# Reading a nanobody–plastocyanin interface through its mutations

The starting design was a nanobody that sat with its aromatic side chains against the strands and neighboring loops of plastocyanin from Methylobacterium. Every structure and every effect on binding described here was computed, not measured.

Target sequence: MPSRNRRLRPLLLVGTMALAGLCAAADSARATLASTTRVVLQKGRHYVPTDLFLRLGDTITLRNEDSSQTHHAFIEADRFSFDAGDQEPGTETRLVLNEPGDFVIQCGIHPKMKLTIHVQ

Starting nanobody: EVQLLESGGGEVQPGGSLRLSCAASGFTVSSYYMSWYRQAPGKQREWVSTISRSGFTFYAESVKGRFTISRDNAKNTLYLQMSSLRAEDTAVYYCATPRDPRLYTNDADEMDYWGQGTLVTVKP

This is the structural model for those sequences.
Amino acid sequence: MPSRNRRLRPLLLVGTMALAGLCAAADSARATLASTTRVVLQKGRHYVPTDLFLRLGDTITLRNEDSSQTHHAFIEADRFSFDAGDQEPGTETRLVLNEPGDFVIQCGIHPKMKLTIHVQ
Amino acid sequence: EVQLLESGGGEVQPGGSLRLSCAASGFTVSSYYMSWYRQAPGKQREWVSTISRSGFTFYAESVKGRFTISRDNAKNTLYLQMSSLRAEDTAVYYCATPRDPRLYTNDADEMDYWGQGTLVTVKP
């Protein structure tokens, strides 16, 4: 009569060990996806989010979601600069992060718009 | 001491062109965010254009495609090339910069150094 002893026995622990293996695989999959694209909105004359943590090789996509505002994202740092040019409503601009450090994305049209990016 | 001296203003017909100059002394223009502002009679000063230390250029929507900001580092001079001028461009034009060379802003209240201004009049 094997019914009750099977439910509470090491079979659950074996299943738990299999779940632990799946968690390790998921962690490896997450590490693989760390080199990914992150979307930043330009909306209401703000960046959304205002802070972003990235790894080397990640891409930012800047999407202008203001229906009537042009934006002009730029970075001016000692070792790295970026100029998106005029970003008309509804457009996207890509930036690849190949320098480690902390950088501020500003807007040349709206000087209070700032996004801090942290690249490791 | 820091001084900014604008020149090149005058009267021009609609659709005409002018080049404004801003001669700087006491600092190096390429080390600062340099800006042009204008003030029409009875109005607040309004931002026109900025050039960054790396040479990125920014324009108010009202002047985009018609005005060009530039600099000559050898002459330590900022320029504003104005074309397709309209009656609403009539104003006193000023160059300006903040005291902190790392500060970027187009808020006139954040500017520490101003030139005396040069008058641009666009006739009907």

Residues are numbered sequentially along each chain, not by an antibody scheme. The nanobody's Y33 in CDR1, F56 and F58 in CDR2, and Y104 in CDR3 all gathered around the target's F74. Beside this cluster, CDR2 residues S52, R53 and S54 held the target's E76 through hydrogen bonds and a salt bridge. Farther out, CDR3 residue N106 rested against the target's P111, and framework residue K64 paired with the target's D86.

Each step mutated the best design so far and was compared with it.

## Step 1: Y33F and Y104H

Y33F in CDR1 and Y104H in CDR3 were strongly disfavored by the calculation. Both tyrosines had leaned on the target's F74, and Y104 had also touched its G108 and P111, hydrogen bonding to the G108 backbone. The variant could not be placed reliably. The smaller, more polar histidine may have covered this patch poorly, though the lost hydroxyl at 33 could also have mattered.

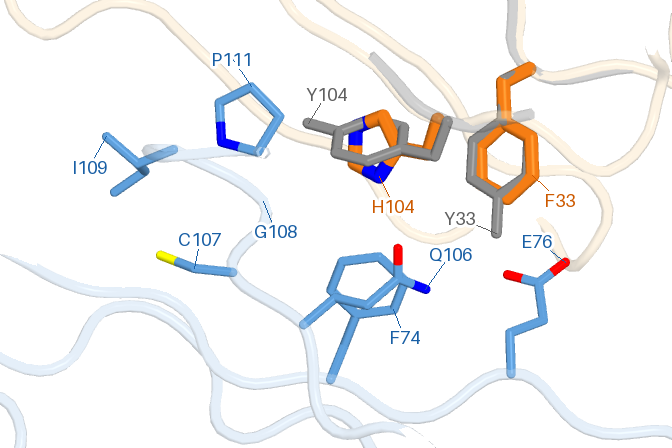
Y104H and Y33F laid onto the earlier pose, with old side chains gray, new ones orange, and target residues, including F74, G108 and P111, blue. Dashes in these pictures mark polar contacts in a single prediction; a bond that most other predictions lack is treated as absent in the text.

## Step 2: T57L and Y104R

Pairing T57L in CDR2 with Y104R made the nanobody far less likely to bind, by the model. T57 had only grazed the target's H72, whereas Y104 belonged to the aromatic cluster. No dependable pose emerged. A flexible, charged arginine seems a poor substitute for a flat ring on a largely nonpolar patch, but its effect was not isolated.

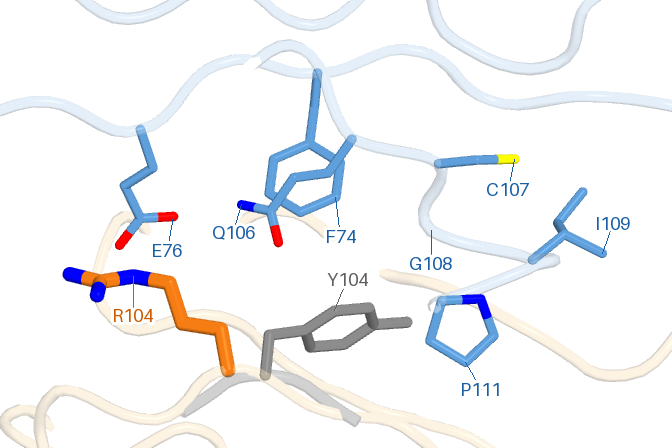
Y104R laid onto the earlier pose, near target residues F74, G108 and P111.

## Step 3: R53Y

On its own, R53Y in CDR2 was computed to be highly unfavorable. R53 had made a salt bridge and a backbone hydrogen bond with the target's E76, and the variant had no convincing placement. Tyrosine carries no positive charge, so the result suggests that the charge pair mattered, although a poorly fitting ring could have contributed.

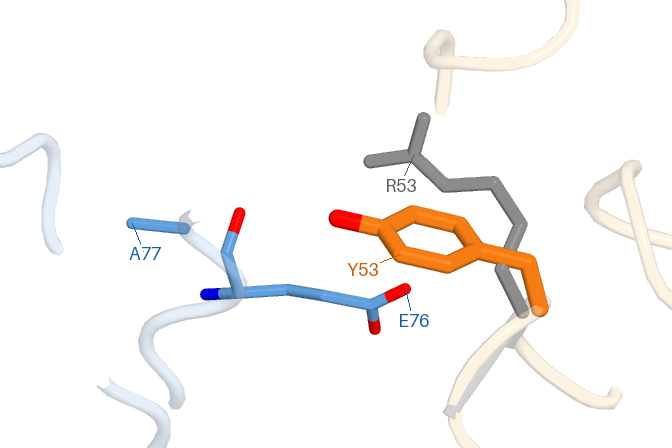
R53Y superimposed on the earlier pose, beside target residues E76 and A77.

## Step 4: F56D, Y104L and N106W

The calculation heavily disfavored the combination of F56D, Y104L and N106W. F56 had lain across the target's F74, S81, F82 and D83, while Y104 and N106 had shared its P111. The model found no trustworthy arrangement afterward. Two interface rings were gone, and an aspartate at 56 might have been repelled by the target's D83.

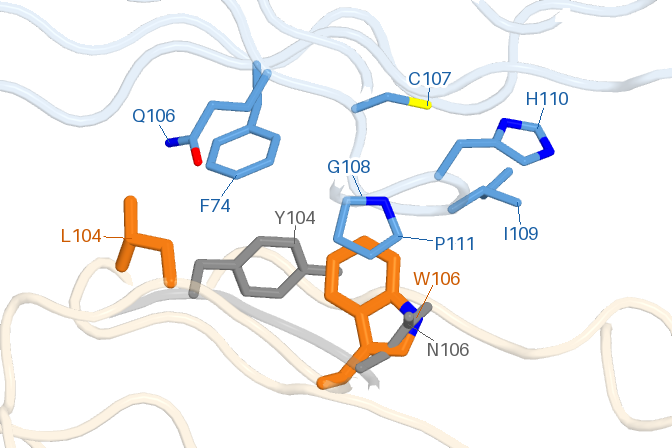
Y104L and N106W laid onto the earlier pose, with target residues F74, G108 and P111.

## Step 5: F58Y and Y59R

With F58Y and Y59R side by side in CDR2, binding became much less likely, by the model. F58 had nestled against the target's H72, F74 and G108, and Y59 had just brushed its I109. The variant's position was uncertain. Burying a hydroxyl without a partner is costly, which may have applied at 58, but the arginine could also have been responsible.

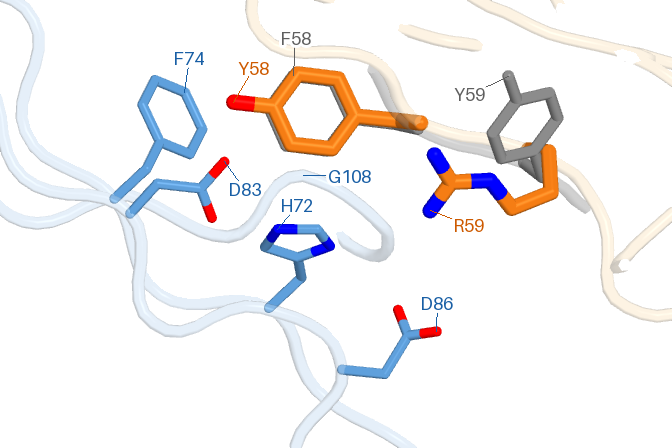
F58Y and Y59R with target residues H72, F74, D86 and G108.

## Step 6: F56P and F58Y

F56P together with F58Y was computed to be very unfavorable, leaving the starting design in place. Both phenylalanines had pressed on the target's F74, and no reliable complex was obtained without them. Proline removes the aromatic surface and restricts the backbone. F58Y had now appeared in two poor variants, though never alone.

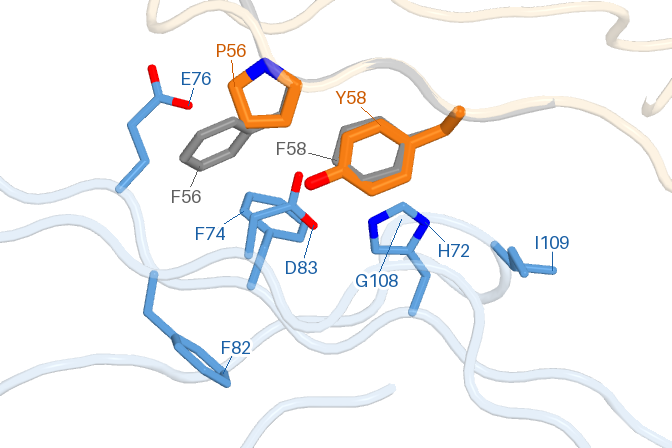
F58Y and F56P superimposed on the earlier pose, near target residues H72, F74, F82 and D83.

## Step 7: Y33T and Y104F

Y33T and Y104F were favored by the calculation, and both were carried forward. T33 gave up the contact with the target's F74. F104, lacking a hydroxyl, lost the hydrogen bond to the target's G108 but still covered F74, G108 and P111 and added Q106. The nanobody's framework W47 also settled against the target's I109. The added packing may have outweighed the losses.

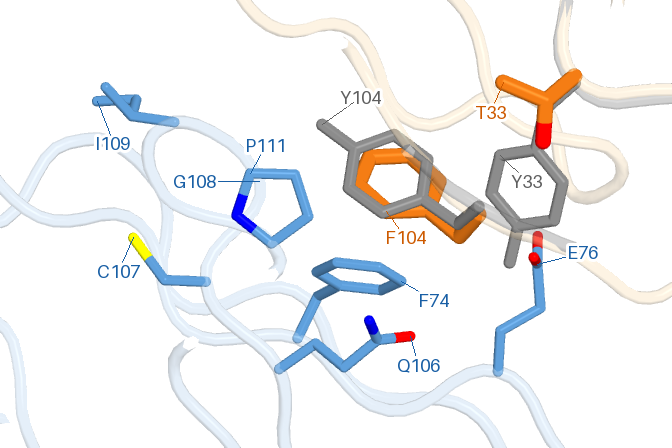
Y104F and Y33T with target residues F74, Q106, G108 and P111.

## Step 8: S54K

The single CDR2 mutation S54K was computed to be favorable and joined the best design so far. Lysine kept the backbone hydrogen bond and packing with the target's E76, and traded serine's other E76 hydrogen bond for bonds to the target's S81 and A77 backbone. Its longer reach, and a positive charge near an acidic stretch, plausibly helped.

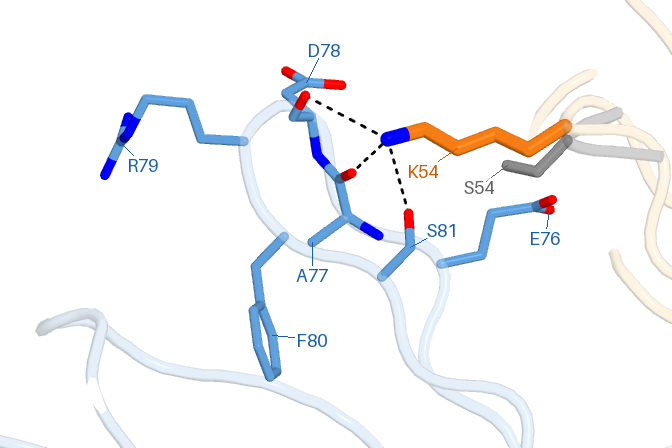
S54K beside target residues E76, A77, D78 and S81.

## Step 9: V29I, S52A and F104W

V29I, S52A and F104W, one in each CDR, left the design far less likely to bind, by the model. Position 29 stayed off the interface, A52 lost serine's hydrogen bond to the target's E76, and W104 still met the target's F74, G108 and P111 but not Q106. Hydrogen bonds gained by the nanobody's R53 and N106 did not compensate. The missing serine hydroxyl and the bulkier ring are both possible causes.

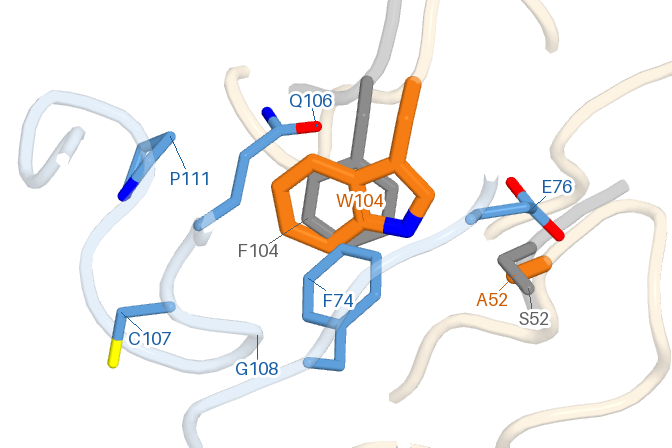
F104W and S52A with target residues F74, E76, Q106 and P111.

## Step 10: T33Y, P98K and F104Y

The calculation favored T33Y and F104Y combined with P98K in CDR3, and this became the best design so far. The restored Y33 touched the target's F74 and hydrogen bonded to its E76. Y104 covered the target's F74, G108 and P111, with hydrogen bonds to Q106 and G108, and the nanobody's R53 regained its backbone bond to E76.

K98 made no lasting contact with the target. Since removing the same tyrosines had been favored in step 7, their value may depend on their surroundings. Replacing proline might have let CDR3 settle differently, but P98K was never tried alone.

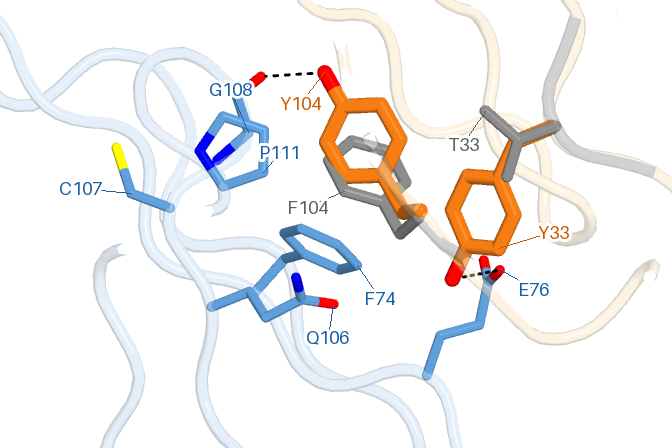
F104Y and T33Y with target residues F74, E76, Q106 and G108.

## Step 11: G55Y, Y104H and T105V

G55Y in CDR2, with Y104H and T105V in CDR3, was computed to be strongly unfavorable. H104 kept the tyrosine's contacts, V105 skimmed the target's P111 as threonine had, and position 55 lost only a faint touch on the target's E76. These contacts do not explain so large a drop. Perhaps CDR2 needed glycine's backbone freedom.

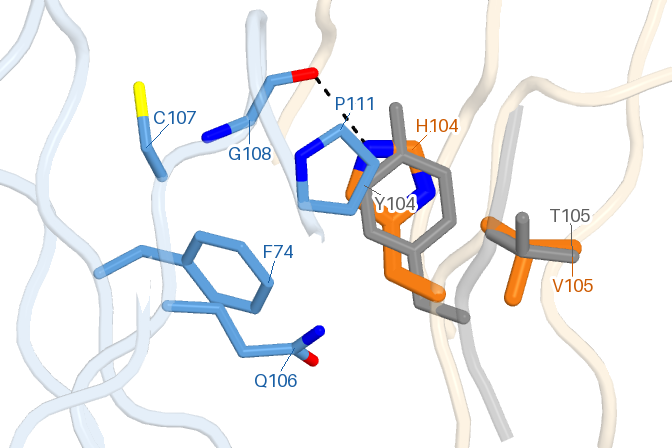
Y104H and T105V near target residues F74, Q106, G108 and P111.

## Step 12: Y59I

Y59I was computed to be roughly neutral and was not kept. Like tyrosine, isoleucine only brushed the target's I109, and it also grazed D86. The nanobody's K64 lost its salt bridge to that aspartate, while its E61 gained a hydrogen bond to the target's T70. These peripheral changes may have offset each other.

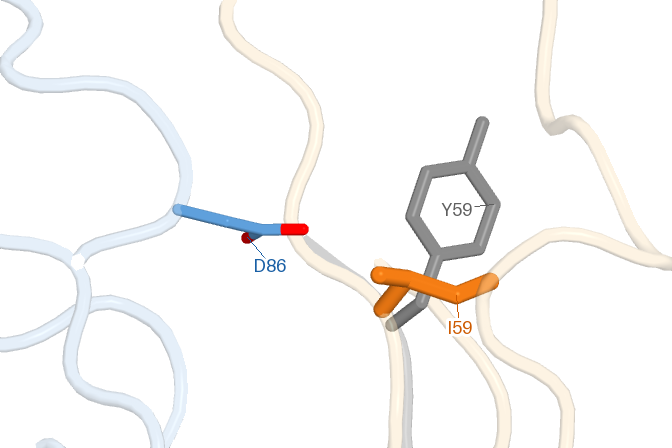
Y59I beside target residue D86.

## Step 13: K54Y and Y59E

A variant carrying K54Y and Y59E was less likely to bind, by the model. Y54 preserved the contacts with the target's E76 and added others to A77 and S81. However, E59 put a negative charge close to the target's D86, and the nanobody lost K64's salt bridge and R53's backbone hydrogen bond. Both mutations made the binder more negative, which probably suited this acidic surface poorly.

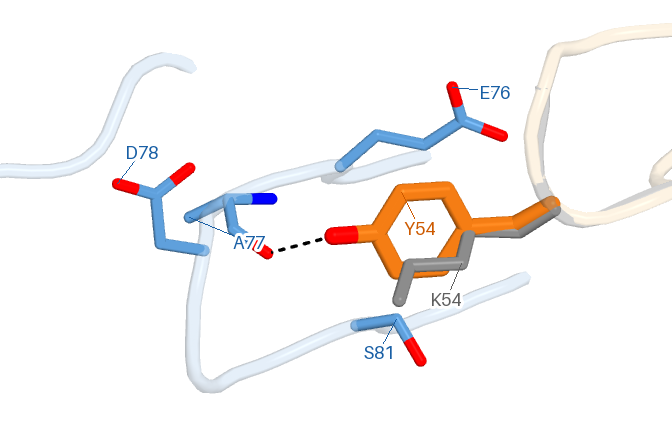
K54Y with target residues E76, A77, D78 and S81.

## Step 14: Y33T, R99S and Y104F

Y33T and Y104F, this time with R99S in CDR3, were disfavored by the calculation. T33 let go of the target's F74 and E76, F104 kept its packing but lost the hydrogen bonds to the target's Q106 and G108, and the nanobody's R53 lost its backbone bond. Neither residue at 99 made steady contact. The tyrosines had more hydrogen bonds to lose than in step 7, which may explain the reversal, though removing arginine's charge could also have counted.

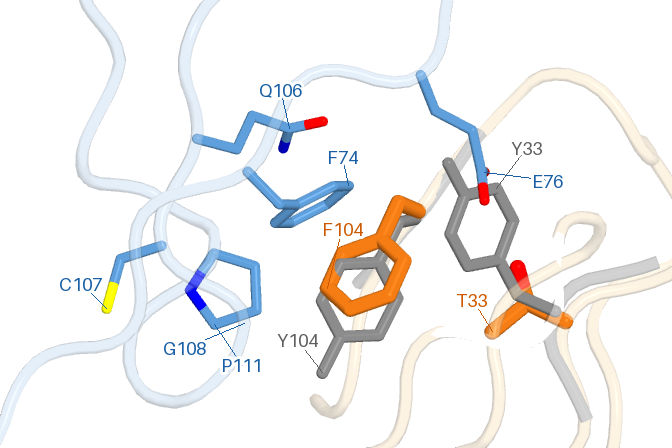
Y104F and Y33T among target residues F74, E76, Q106 and G108.

## Step 15: R53N, K54H and F58T

Changing CDR2 with R53N, K54H and F58T was computed to be highly unfavorable. R53 and K54 had held the target's E76, and F58 had covered its H72, F74 and G108. The variant could not be positioned with confidence, plausibly because it shed positive charge and aromatic surface at once.

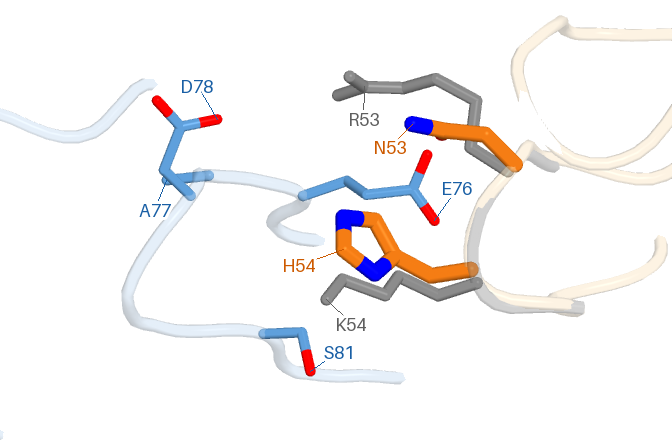
K54H and R53N laid onto the earlier pose, near target residues E76, D78 and S81.

## Step 16: F56K and Y104W

By the model, F56K with Y104W was much less likely to bind. The original rings had both met the target's F74, and their replacements yielded no credible pose. Lysine lacks phenylalanine's flat face, and tryptophan may have been too large at 104, as step 9 also suggested without isolating it.

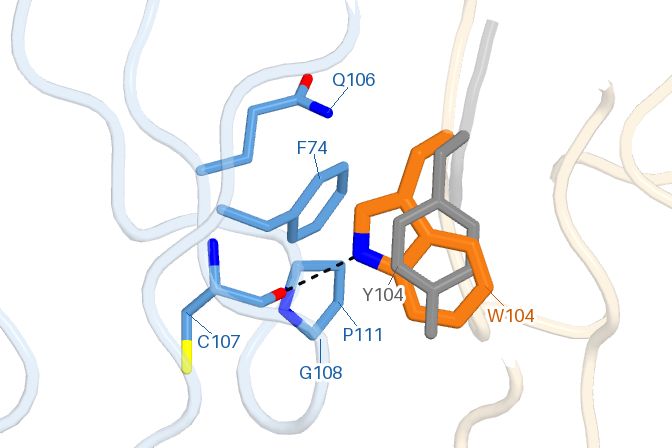
Y104W with target residues F74, Q106, G108 and P111.

## Step 17: S52Y and N106I

The calculation disfavored S52Y with N106I. Y52 lay against the target's F74 and E76 but lost serine's hydrogen bond. I106 stayed on the target's P111 without asparagine's bond to the I109 backbone. The nanobody's Y33 also lost its hold on F74 and E76, and its R53 lost a backbone bond, suggesting that the new ring crowded its neighbors.

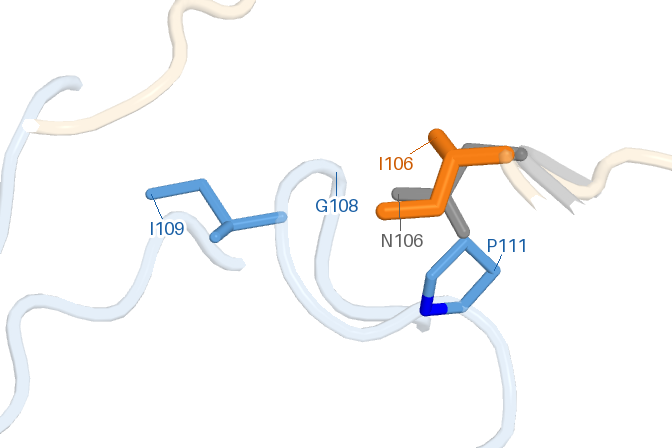
N106I beside target residues G108, I109 and P111.

## The best design and what this target wants

The best design overall came from step 10, and the calculation strongly favored it over the start. With both tyrosines restored, it differed from the starting nanobody only by S54K and P98K. Its confidently modelled interface also included a salt bridge from CDR3 residue R102 to the target's D78.

Final nanobody: EVQLLESGGGEVQPGGSLRLSCAASGFTVSSYYMSWYRQAPGKQREWVSTISRKGFTFYAESVKGRFTISRDNAKNTLYLQMSSLRAEDTAVYYCATKRDPRLYTNDADEMDYWGQGTLVTVKP

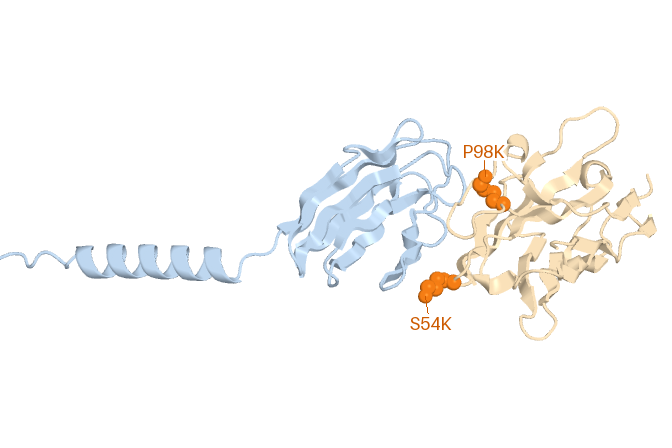
The whole final complex, with the target pale blue, the nanobody pale orange, and the side chains changed by S54K and P98K as orange spheres.

The predictions favor an aromatic cluster around the target's F74, with phenylalanine at binder positions 56 and 58 and tyrosine at 33 and 104. Threonine at 33 with phenylalanine at 104 was favored in one setting and disfavored in another. Variants with histidine, arginine, leucine or tryptophan at 104 all fared much worse, though always alongside other mutations.

Around that cluster, the predictions favor hydrogen bond donors and positive charges. The binder's small S52 and basic R53 and K54 face the target's E76, while its R102 and K64 pair with D78 and D86, and its N106 bonds to the target's backbone. Single mutations give the clearest support for arginine at 53 and lysine at 54. Lysine at 98 belongs to the best combination, but has no clear contact role.

The calculations argue against stripping the rings from binder positions 56 and 58, putting bulky residues at 52 or 55, giving up positive charge near the target's E76, or placing an acid beside its D83 or D86.